# An antibody Fv against a Bacteroidota DUF4296 protein

The starting design was an antibody Fv set against a mostly helical surface of a DUF4296 domain-containing protein from a Bacteroidota bacterium.

Target: MRHNLITNVILLSLFFILYGCNSSEENLPNGILSKKEMVDIITNMQLIDAAQKEVGISGILMGKMQDTNYTLIFNKFNTDFVQFDSSLKVYSAHPKLLENIMGEVTLKLNASK

Starting design: VH: QVQLVQSGAEVKKPGSSVKVSCKASGGTFSKFVFSWVRQAPGQGLEWMGWIFPKYGFANYAQKFQGRVIITADESSNTAYMELNSLKSEDTAVYYCAKEDLENIILAMLGDPSDSDIWGQGTMVTVSS VL: DIVLTQTPLSLPVSLGDQASISCRSSQSVSGFFGFGNVHWYLQKPGQSPKLLIYKVSNRASGVPDRFSGSGSGTDFTLKISRVEAEDLGVYFCSQRVSFSSVTFGAGTKLELK

Predicted starting complex, target first:
């Protein structure tokens, strides 16, 4: 459930555009992951999901592995679920910043092919 | 240091079954992924299947589908390979090998690492 | 099934010689996510195989720098710059493109002349 929520929040945030949002990263609360860190983490989350499908991991096993996958990604970037989740909530309130993050994620995913 | 110790050599008749054990010492058993690979005398290596003990998921090479059962018992830190309907062509040394689940996941992200550890092998001889 | 063809099957050498072993795959084993590609093992007499090179060119822990791997696409090579007595044995290439597709080459026996 929690893992589907993170994925769903990312997807739903892409559909919400707020009027006149010209927020910048420099106005973010302390302890929030940078835009670059968010791009890198989300890119790795999307890469592991794609890699599992490519190597033939089933949907049931893929769901069971998600906790382990994301924990390893957070560790790789010196963070944890709590910090990532808090950061995602902050960026979700800044649609321009989130759109830029997801745009860069898309560019990185296309380059990794 | 992780070590894999396999059960002793076996002599079997055609049509029977064999179950080889692979006991892990050290590390955390649920974080391992085990493979079974065999080597017929004077021949190369042949992969038989994988098991993910943490998830209870096994996958088999098509050649062995329907004849091989790979299991794991966390309470004894032991992986098992059972091969049924034995033929003389099944005479081989059977190896278990393990990797860390985390290293497999990191490899899928492009971060390769070496965590491959092999047991000593179990000779299974199938003769009439 | 992906077939790995090793050449030569027997490679007689003198100590101090260079050695080169080829592995060709029947189709590309380039790992999009690092799960595929070619790995190399050494099996000494009476011993189990030991990983030497993973993902084409990465030396496993404790493997001396006289061992090197290279290649791409379908053609892969293991080189030993100066053969030592402990290097004698059978060398196998392997590939792992999915959880149901793991194959090995037939082996190359490195032996003294």
């Amino acid at each position: 459930m929690r893992h589907n929520l993170i994925t769903n929040v990312i997807l739903l945030s892409l559909f919400f555009i707020l009027y006149g949002c010209n927020s910048s990263e420099e106005n973010l609360p302390n302890g929030i992951l940078s835009k670059k860190e968010m791009v890198d983490i989300i890119t790795n989350m999307q890469l592991i999901d794609a890699a599992q499908k490519e190597v033939g991991i089933s949907g049931i096993l893929m769901g069971k592995m998600q906790d382990t996958n994301y924990t390893l990604i957070f560790n790789k970037f010196n963070t944890d679920f709590v910090q990532f989740d808090s950061s995602l909530k902050v960026y979700s309130a800044h649609p321009k910043l989130l759109e830029n993050i997801m745009g860069e994620v898309t560019l990185k995913l296309n380059a990794s092919k | 240091q992780v070590q894999l110790v396999q059960s002793g050599a076996e002599v079997k008749k055609p049509g029977s079954s064999v179950k080889v054990s692979c006991k892990a010492s050290g590390g955390t058993f649920s974080k391992f992924v085990f493979s079974w690979v065999r080597q017929a005398p004077g021949q190369g290596l042949e992969w038989m299947g994988w098991i993910f003990p943490k998830y209870g998921f096994a996958n088999y090479a098509q050649k062995f589908q329907g004849r091989v059962i790979i299991t794991a018992d966390e309470s004894s830190n032991t992986a098992y390979m059972e091969l049924n309907s034995l033929k003389s062509e099944d005479t081989a040394v059977y190896y278990c090998a393990k990797e860390d689940l985390e290293n497999i996941i990191l490899a899928m992200l492009g971060d390769p690492s070496d965590s491959d550890i092999w047991g000593q092998g179990t000779m299974v001889t199938v003769s009439s | 099934d992906i077939v790995l063809t090793q050449t030569p099957l027997s490679l007689p050498v003198s100590l101090g010689d260079q050695a080169s072993i080829s592995c060709r795959s029947s189709q590309s084993v380039s790992g999009f996510f690092g799960f595929g590609n070619v790995h190399w093992y050494l099996q000494k007499p009476g011993q189990s195989p030991k990983l030497l090179i993973y993902k084409v060119s990465n030396r496993a822990s404790g493997v001396p720098d006289r061992f090197s791997g290279s290649g791409s696409g379908t053609d892969f090579t293991l080189k030993i710059s100066r053969v030592e007595a402990e290097d004698l044995g059978v060398y196998f290439c392997s590939q792992r493109v999915s959880f149901s597709s793991v194959t090995f080459g037939a082996g190359t026996k490195l032996e003294l002349k």

Binder residues are marked HC (heavy chain) or LC (light chain) and numbered sequentially along each chain; unmarked residues are the target's. All structures and effects came from computation, not experiment.

In CDR-H3, HC I105, HC M108 and HC L109 covered a largely hydrophobic patch around I48, while HC E102 lay against L72 and HC D111 formed a salt bridge with K76. From CDR-H2, HC Y55 and HC F57 met L61. LC F32 and LC F33 of CDR-L1 lay near S112 and A51 respectively, and LC F35, LC S98 and LC F99 gathered around V55.

Each design was compared with the parent, the best design up to that point.

## HC Y55L + LC F33N

Predicted affinity fell sharply. HC Y55 had rested against L61, K64 and M65 and hydrogen-bonded to T68, while LC F33 had covered A50, A51 and E54. The design could not be placed reliably. Losing either ring may have mattered, and the parent was kept.

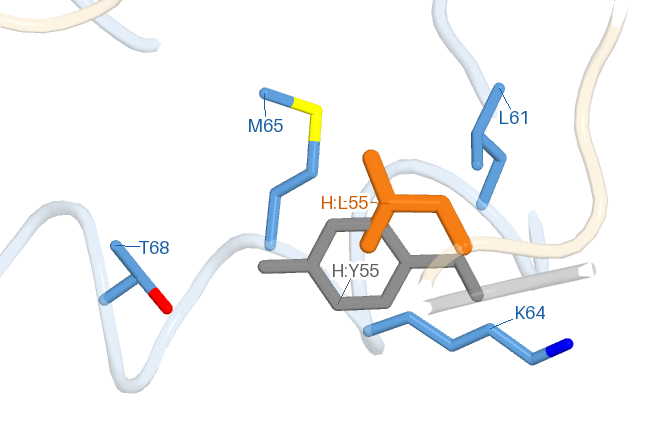
HC Y55L beside L61, K64, M65 and T68, with the old side chain gray, the new orange and the target's residues blue. Throughout, dashed lines are the polar contacts of just the one model drawn; the text counts only contacts that most of the models share.

## HC D111R

This design was predicted to bind far more weakly and was dropped. No dependable pose emerged, but replacing the salt-bridge partner of K76 with a longer, positive side chain probably turned attraction into repulsion.

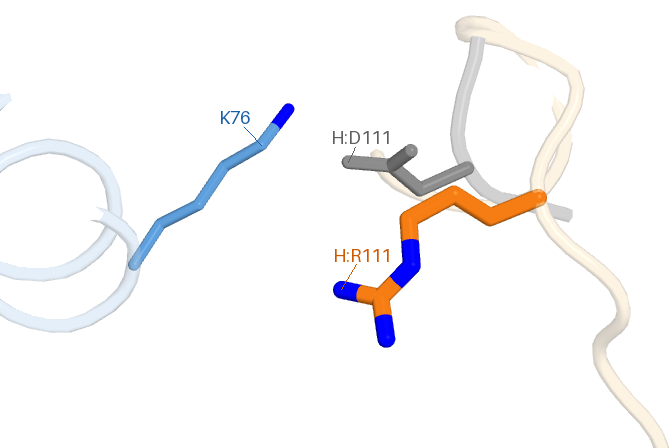
HC D111R near K76, overlaid on the parent's pose.

## HC I105P + LC V97F

Predicted binding was greatly reduced, with the pose unresolved, so the parent stayed. HC I105 had nestled among I48, M65, T68, N69 and L72, whereas LC V97 only grazed V55. Proline could have shortened that reach and distorted CDR-H3, though the added phenylalanine may also have hurt.

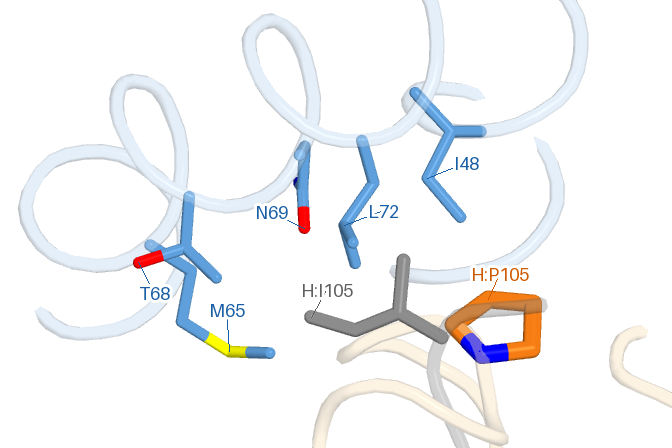
HC I105P among I48, M65, T68, N69 and L72, overlaid on the parent's pose.

## HC L101I + HC L109V

The predicted effect was strongly negative, and neither mutation was kept. HC L101 had brushed M65 and T68; HC L109 had leaned on L47 and I48. Both replacements branch closer to the backbone and might fit CDR-H3 poorly, but there was no trustworthy pose to check.

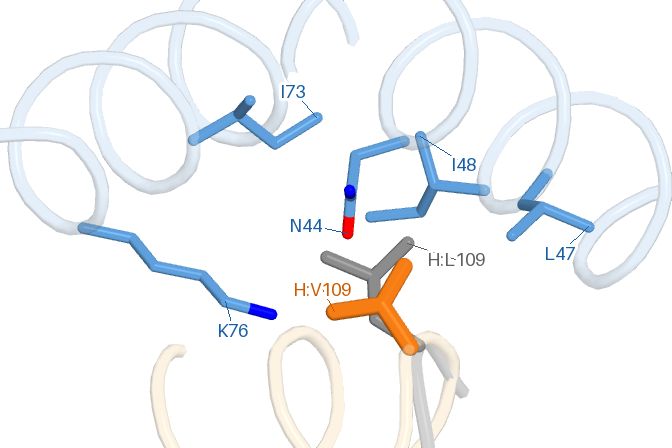
HC L109V with N44, L47, I48, I73 and K76.

## HC L101G + LC V97F

This pair was predicted to bind much worse and was discarded. Both original residues were peripheral, so contacts did not explain the result or the uncertain pose. Glycine may have loosened CDR-H3, or phenylalanine crowded CDR-L3.

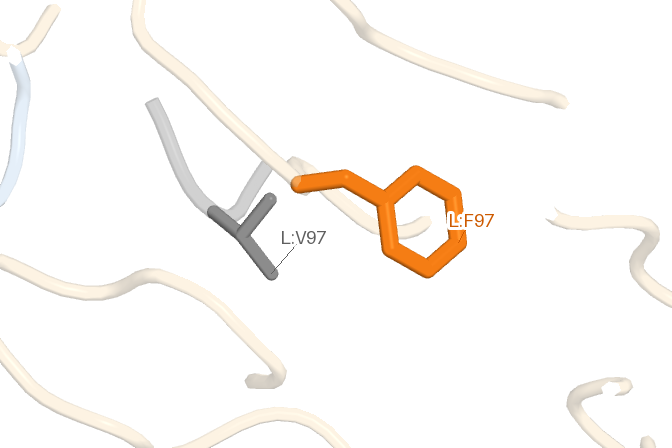
LC V97F overlaid on the parent's pose, with no target residue close enough to draw.

## HC Y55S

Predicted affinity dropped steeply, leaving the parent in place. The pose was unreliable, but serine, despite its hydroxyl, is probably too short to cover L61, K64 and M65 or reach T68 as tyrosine had.

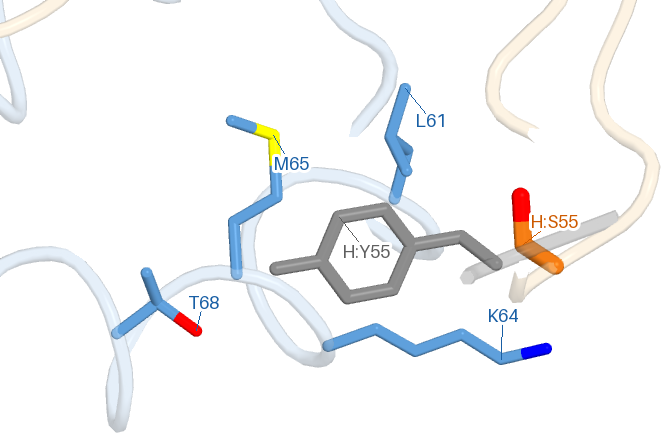
HC Y55S with L61, K64, M65 and T68, overlaid on the parent's pose.

## LC F33Y

Predicted binding was essentially unchanged. The ring stayed on A51 but exchanged A50 and E54 for L47 and S112, apparently an even trade. The parent's phenylalanine was retained.

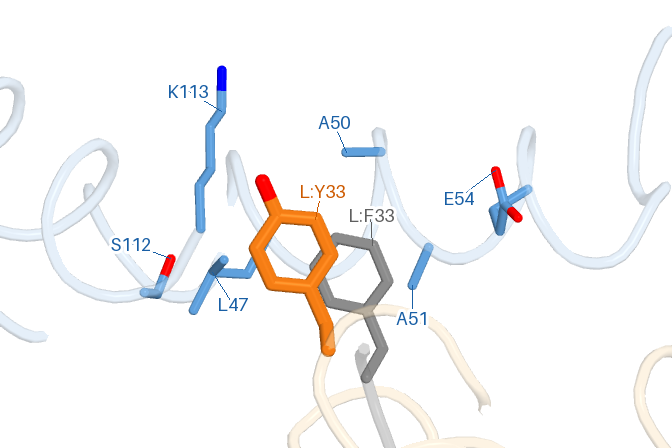
LC F33Y with L47, A50, A51, E54, S112 and K113.

## LC F99L

The predicted effect was about neutral, and the mutation was not adopted. Leucine gave up packing against V55 but kept the I57 contact and the backbone-to-backbone hydrogen bond with V55. A smaller hydrophobic side chain seemed sufficient.

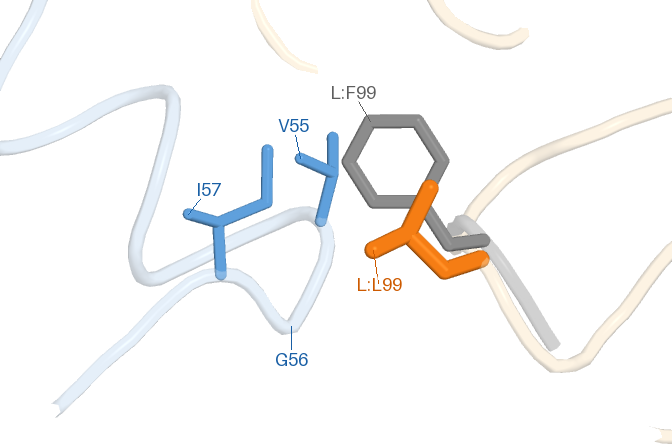
LC F99L beside V55, G56 and I57.

## HC Y55F + HC L109Y

The design was predicted to bind more weakly and was set aside. HC F55 kept tyrosine's neighbours and made a backbone hydrogen bond to K64, but lost the one to T68. HC Y109 left L47 and I48 to hydrogen-bond with N44.

The pose shifted, separating HC I105 from T68, HC M108 from A51 and HC D111 from K76. The new bonds apparently did not repay these losses, which could not be assigned to either mutation alone.

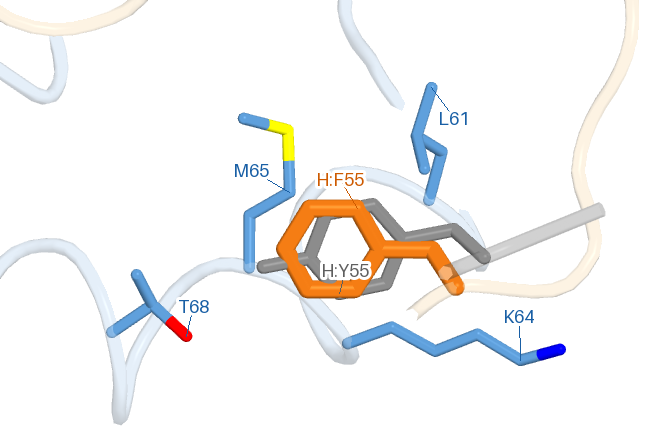
HC Y55F with L61, K64, M65 and T68.

## LC V97P

Predicted affinity rose, and this design became the parent. Valine had only skimmed V55, and proline made no lasting target contact. Nearby, LC S98 left V55 while LC F99 gained L61. Proline restricts the backbone, so it may have held CDR-L3 in a shape that better presented LC F99.

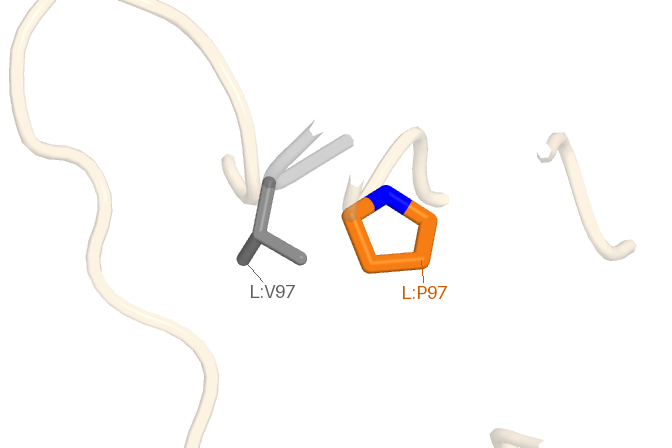
LC V97P, with no target residue near enough to draw.

## HC I105L + LC F35Y

Predicted binding was severely reduced, and the parent stood. Leucine reshaped the side chain wedged between I48 and L72, while tyrosine added a hydroxyl to the ring against V55. Either could have spoiled a close hydrophobic fit, but the pose was too uncertain to tell.

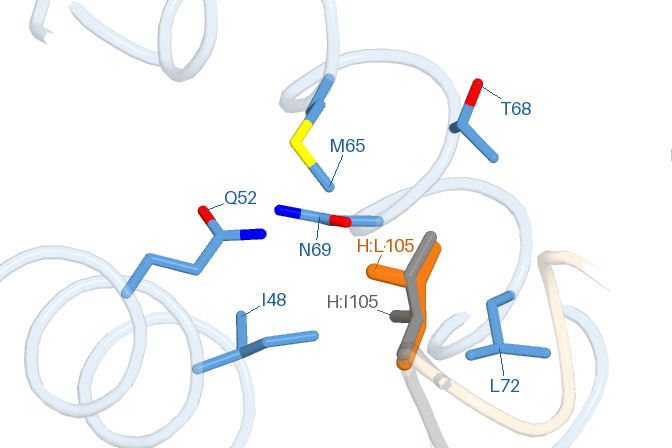
HC I105L among I48, Q52, M65, T68, N69 and L72.

## HC A107S + LC F32Y

This design was predicted to bind more tightly, and both mutations joined LC V97P in the new parent. LC F32 had by then only a faint contact with S112, whereas LC Y32 settled against L47. HC position 107 made no persistent target contact before or after. The new packing was a plausible cause, though serine could have helped indirectly.

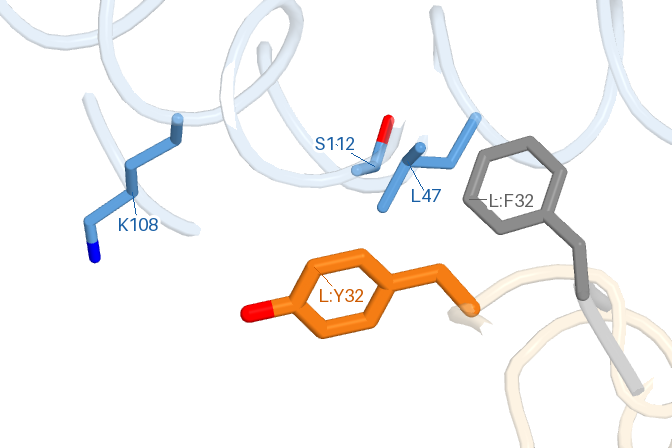
LC F32Y with L47, K108 and S112, the old binder overlaid on the new pose.

## HC K54I + HC L109I

Predicted affinity fell a long way, so the pair was rejected. HC K54 had hardly met T68, but HC L109 sat against L47, I48 and I73. No reliable pose was found. As with valine and tyrosine, leucine's shape may have been hard to replace, although each substitution came with another mutation.

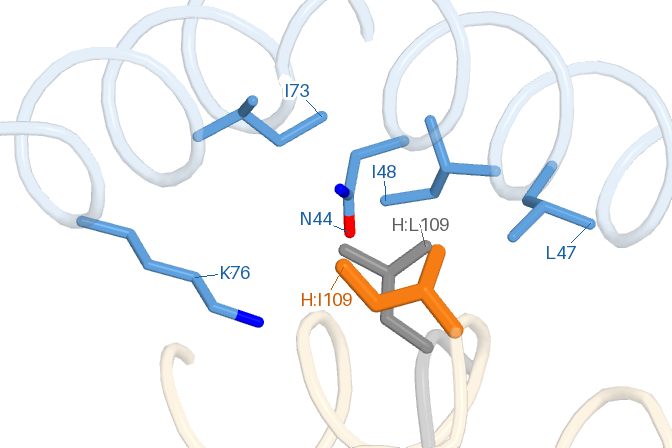
HC L109I with N44, L47, I48, I73 and K76.

## HC Y55A + HC L101H

The predicted effect was heavily negative, with no credible pose, and the parent remained. Alanine removed the ring against L61, K64 and M65 and the hydroxyl bonded to T68, echoing the serine design. HC L101 had no stable target contact, so histidine's share was unclear.

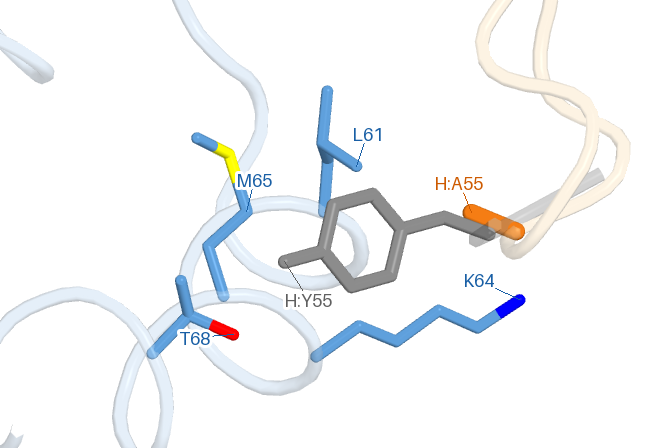
HC Y55A with L61, K64, M65 and T68, overlaid on the parent's pose.

## LC F99Y

Predicted binding was reduced, and phenylalanine stayed. Tyrosine kept the V55 backbone bond and the I57 and L61 contacts, but its packing moved from V55 to G56. Elsewhere, HC F57 gained I60 and HC L109 lost L47. Since leucine had been tolerated, the hydroxyl's polarity or extra length may have suited this hydrophobic site poorly.

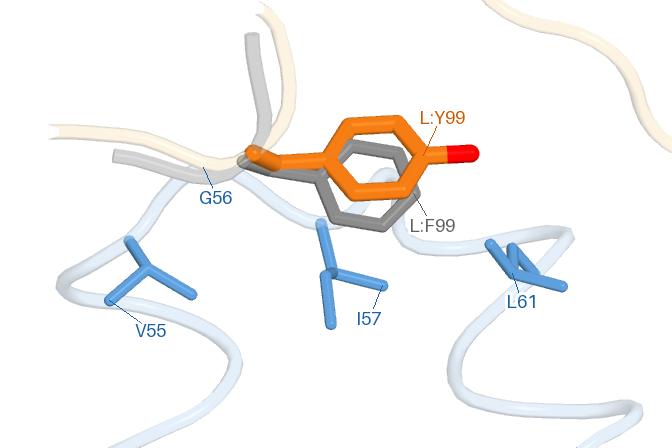
LC F99Y with V55, G56, I57 and L61.

## HC F57I + HC L101W

The pair was predicted to bind far worse and was not carried forward. Isoleucine removed a flat ring from L61, and tryptophan added bulk at a position making no consistent target contact. Lost packing or loop crowding was possible, but the pose remained undetermined.

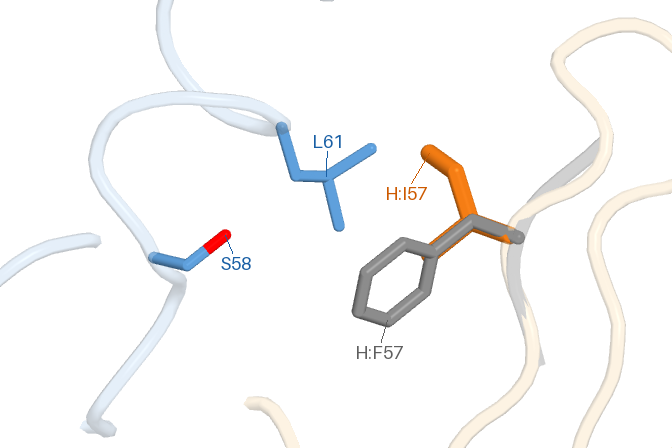
HC F57I near S58 and L61, overlaid on the parent's pose.

## HC Y55F + HC E102R

Predicted affinity fell markedly, and the parent was retained. Phenylalanine could not hydrogen-bond to T68 through its side chain, and arginine reversed the charge of the residue lying against L72. Unlike the earlier HC Y55F design, this one had no dependable pose, hinting that arginine contributed.

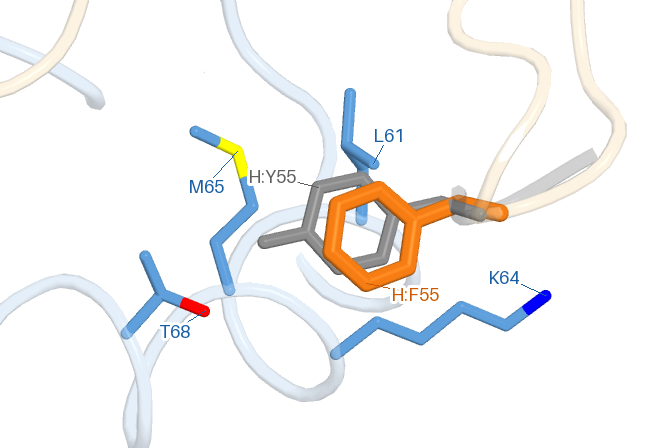
HC Y55F with L61, K64, M65 and T68, overlaid on the parent's pose.

## The final design and what the target wants

The best design carried HC A107S + LC F32Y + LC V97P. It was predicted to bind far better than the start, with moderate confidence in the modelled interface.

Final design: VH: QVQLVQSGAEVKKPGSSVKVSCKASGGTFSKFVFSWVRQAPGQGLEWMGWIFPKYGFANYAQKFQGRVIITADESSNTAYMELNSLKSEDTAVYYCAKEDLENIILSMLGDPSDSDIWGQGTMVTVSS VL: DIVLTQTPLSLPVSLGDQASISCRSSQSVSGYFGFGNVHWYLQKPGQSPKLLIYKVSNRASGVPDRFSGSGSGTDFTLKISRVEAEDLGVYFCSQRPSFSSVTFGAGTKLELK

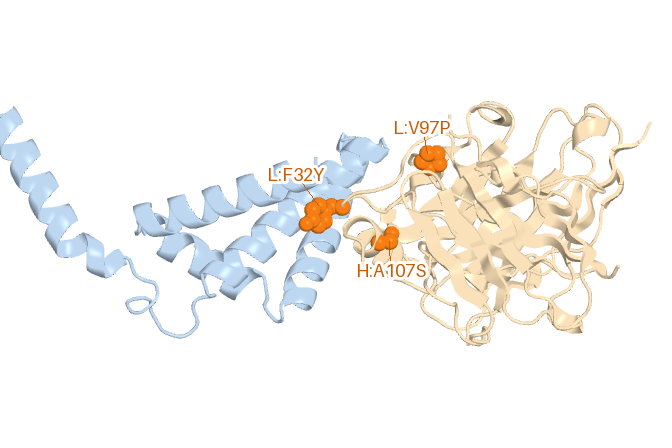
The whole final complex, with the target pale blue, the binder pale orange and the mutated side chains as orange spheres.

The predictions favored a closely fitted hydrophobic centre: HC I105 between I48 and L72, HC L106 on L72, HC M108 on I48 and Q52, and HC L109 against L47, I48 and I73. Around it they favored tyrosine at HC 55, for its ring and its bond to T68, and an acidic side chain at HC 111 facing K76. HC F57 on L61 and LC F35 on V55 supplied further aromatic packing.

On the light chain, the predictions favored proline at LC 97 and a nonpolar side chain at LC 99, whose backbone bonded to V55. LC 33 accepted phenylalanine or tyrosine over A51, and tyrosine at LC 32 against L47 was favored together with serine at HC 107.

The clearest things to avoid were a small side chain at HC 55, a positive charge at HC 111 and tyrosine at LC 99. Even conservative changes at HC 101, HC 105 and HC 109 looked risky, though these were only ever tried alongside another mutation.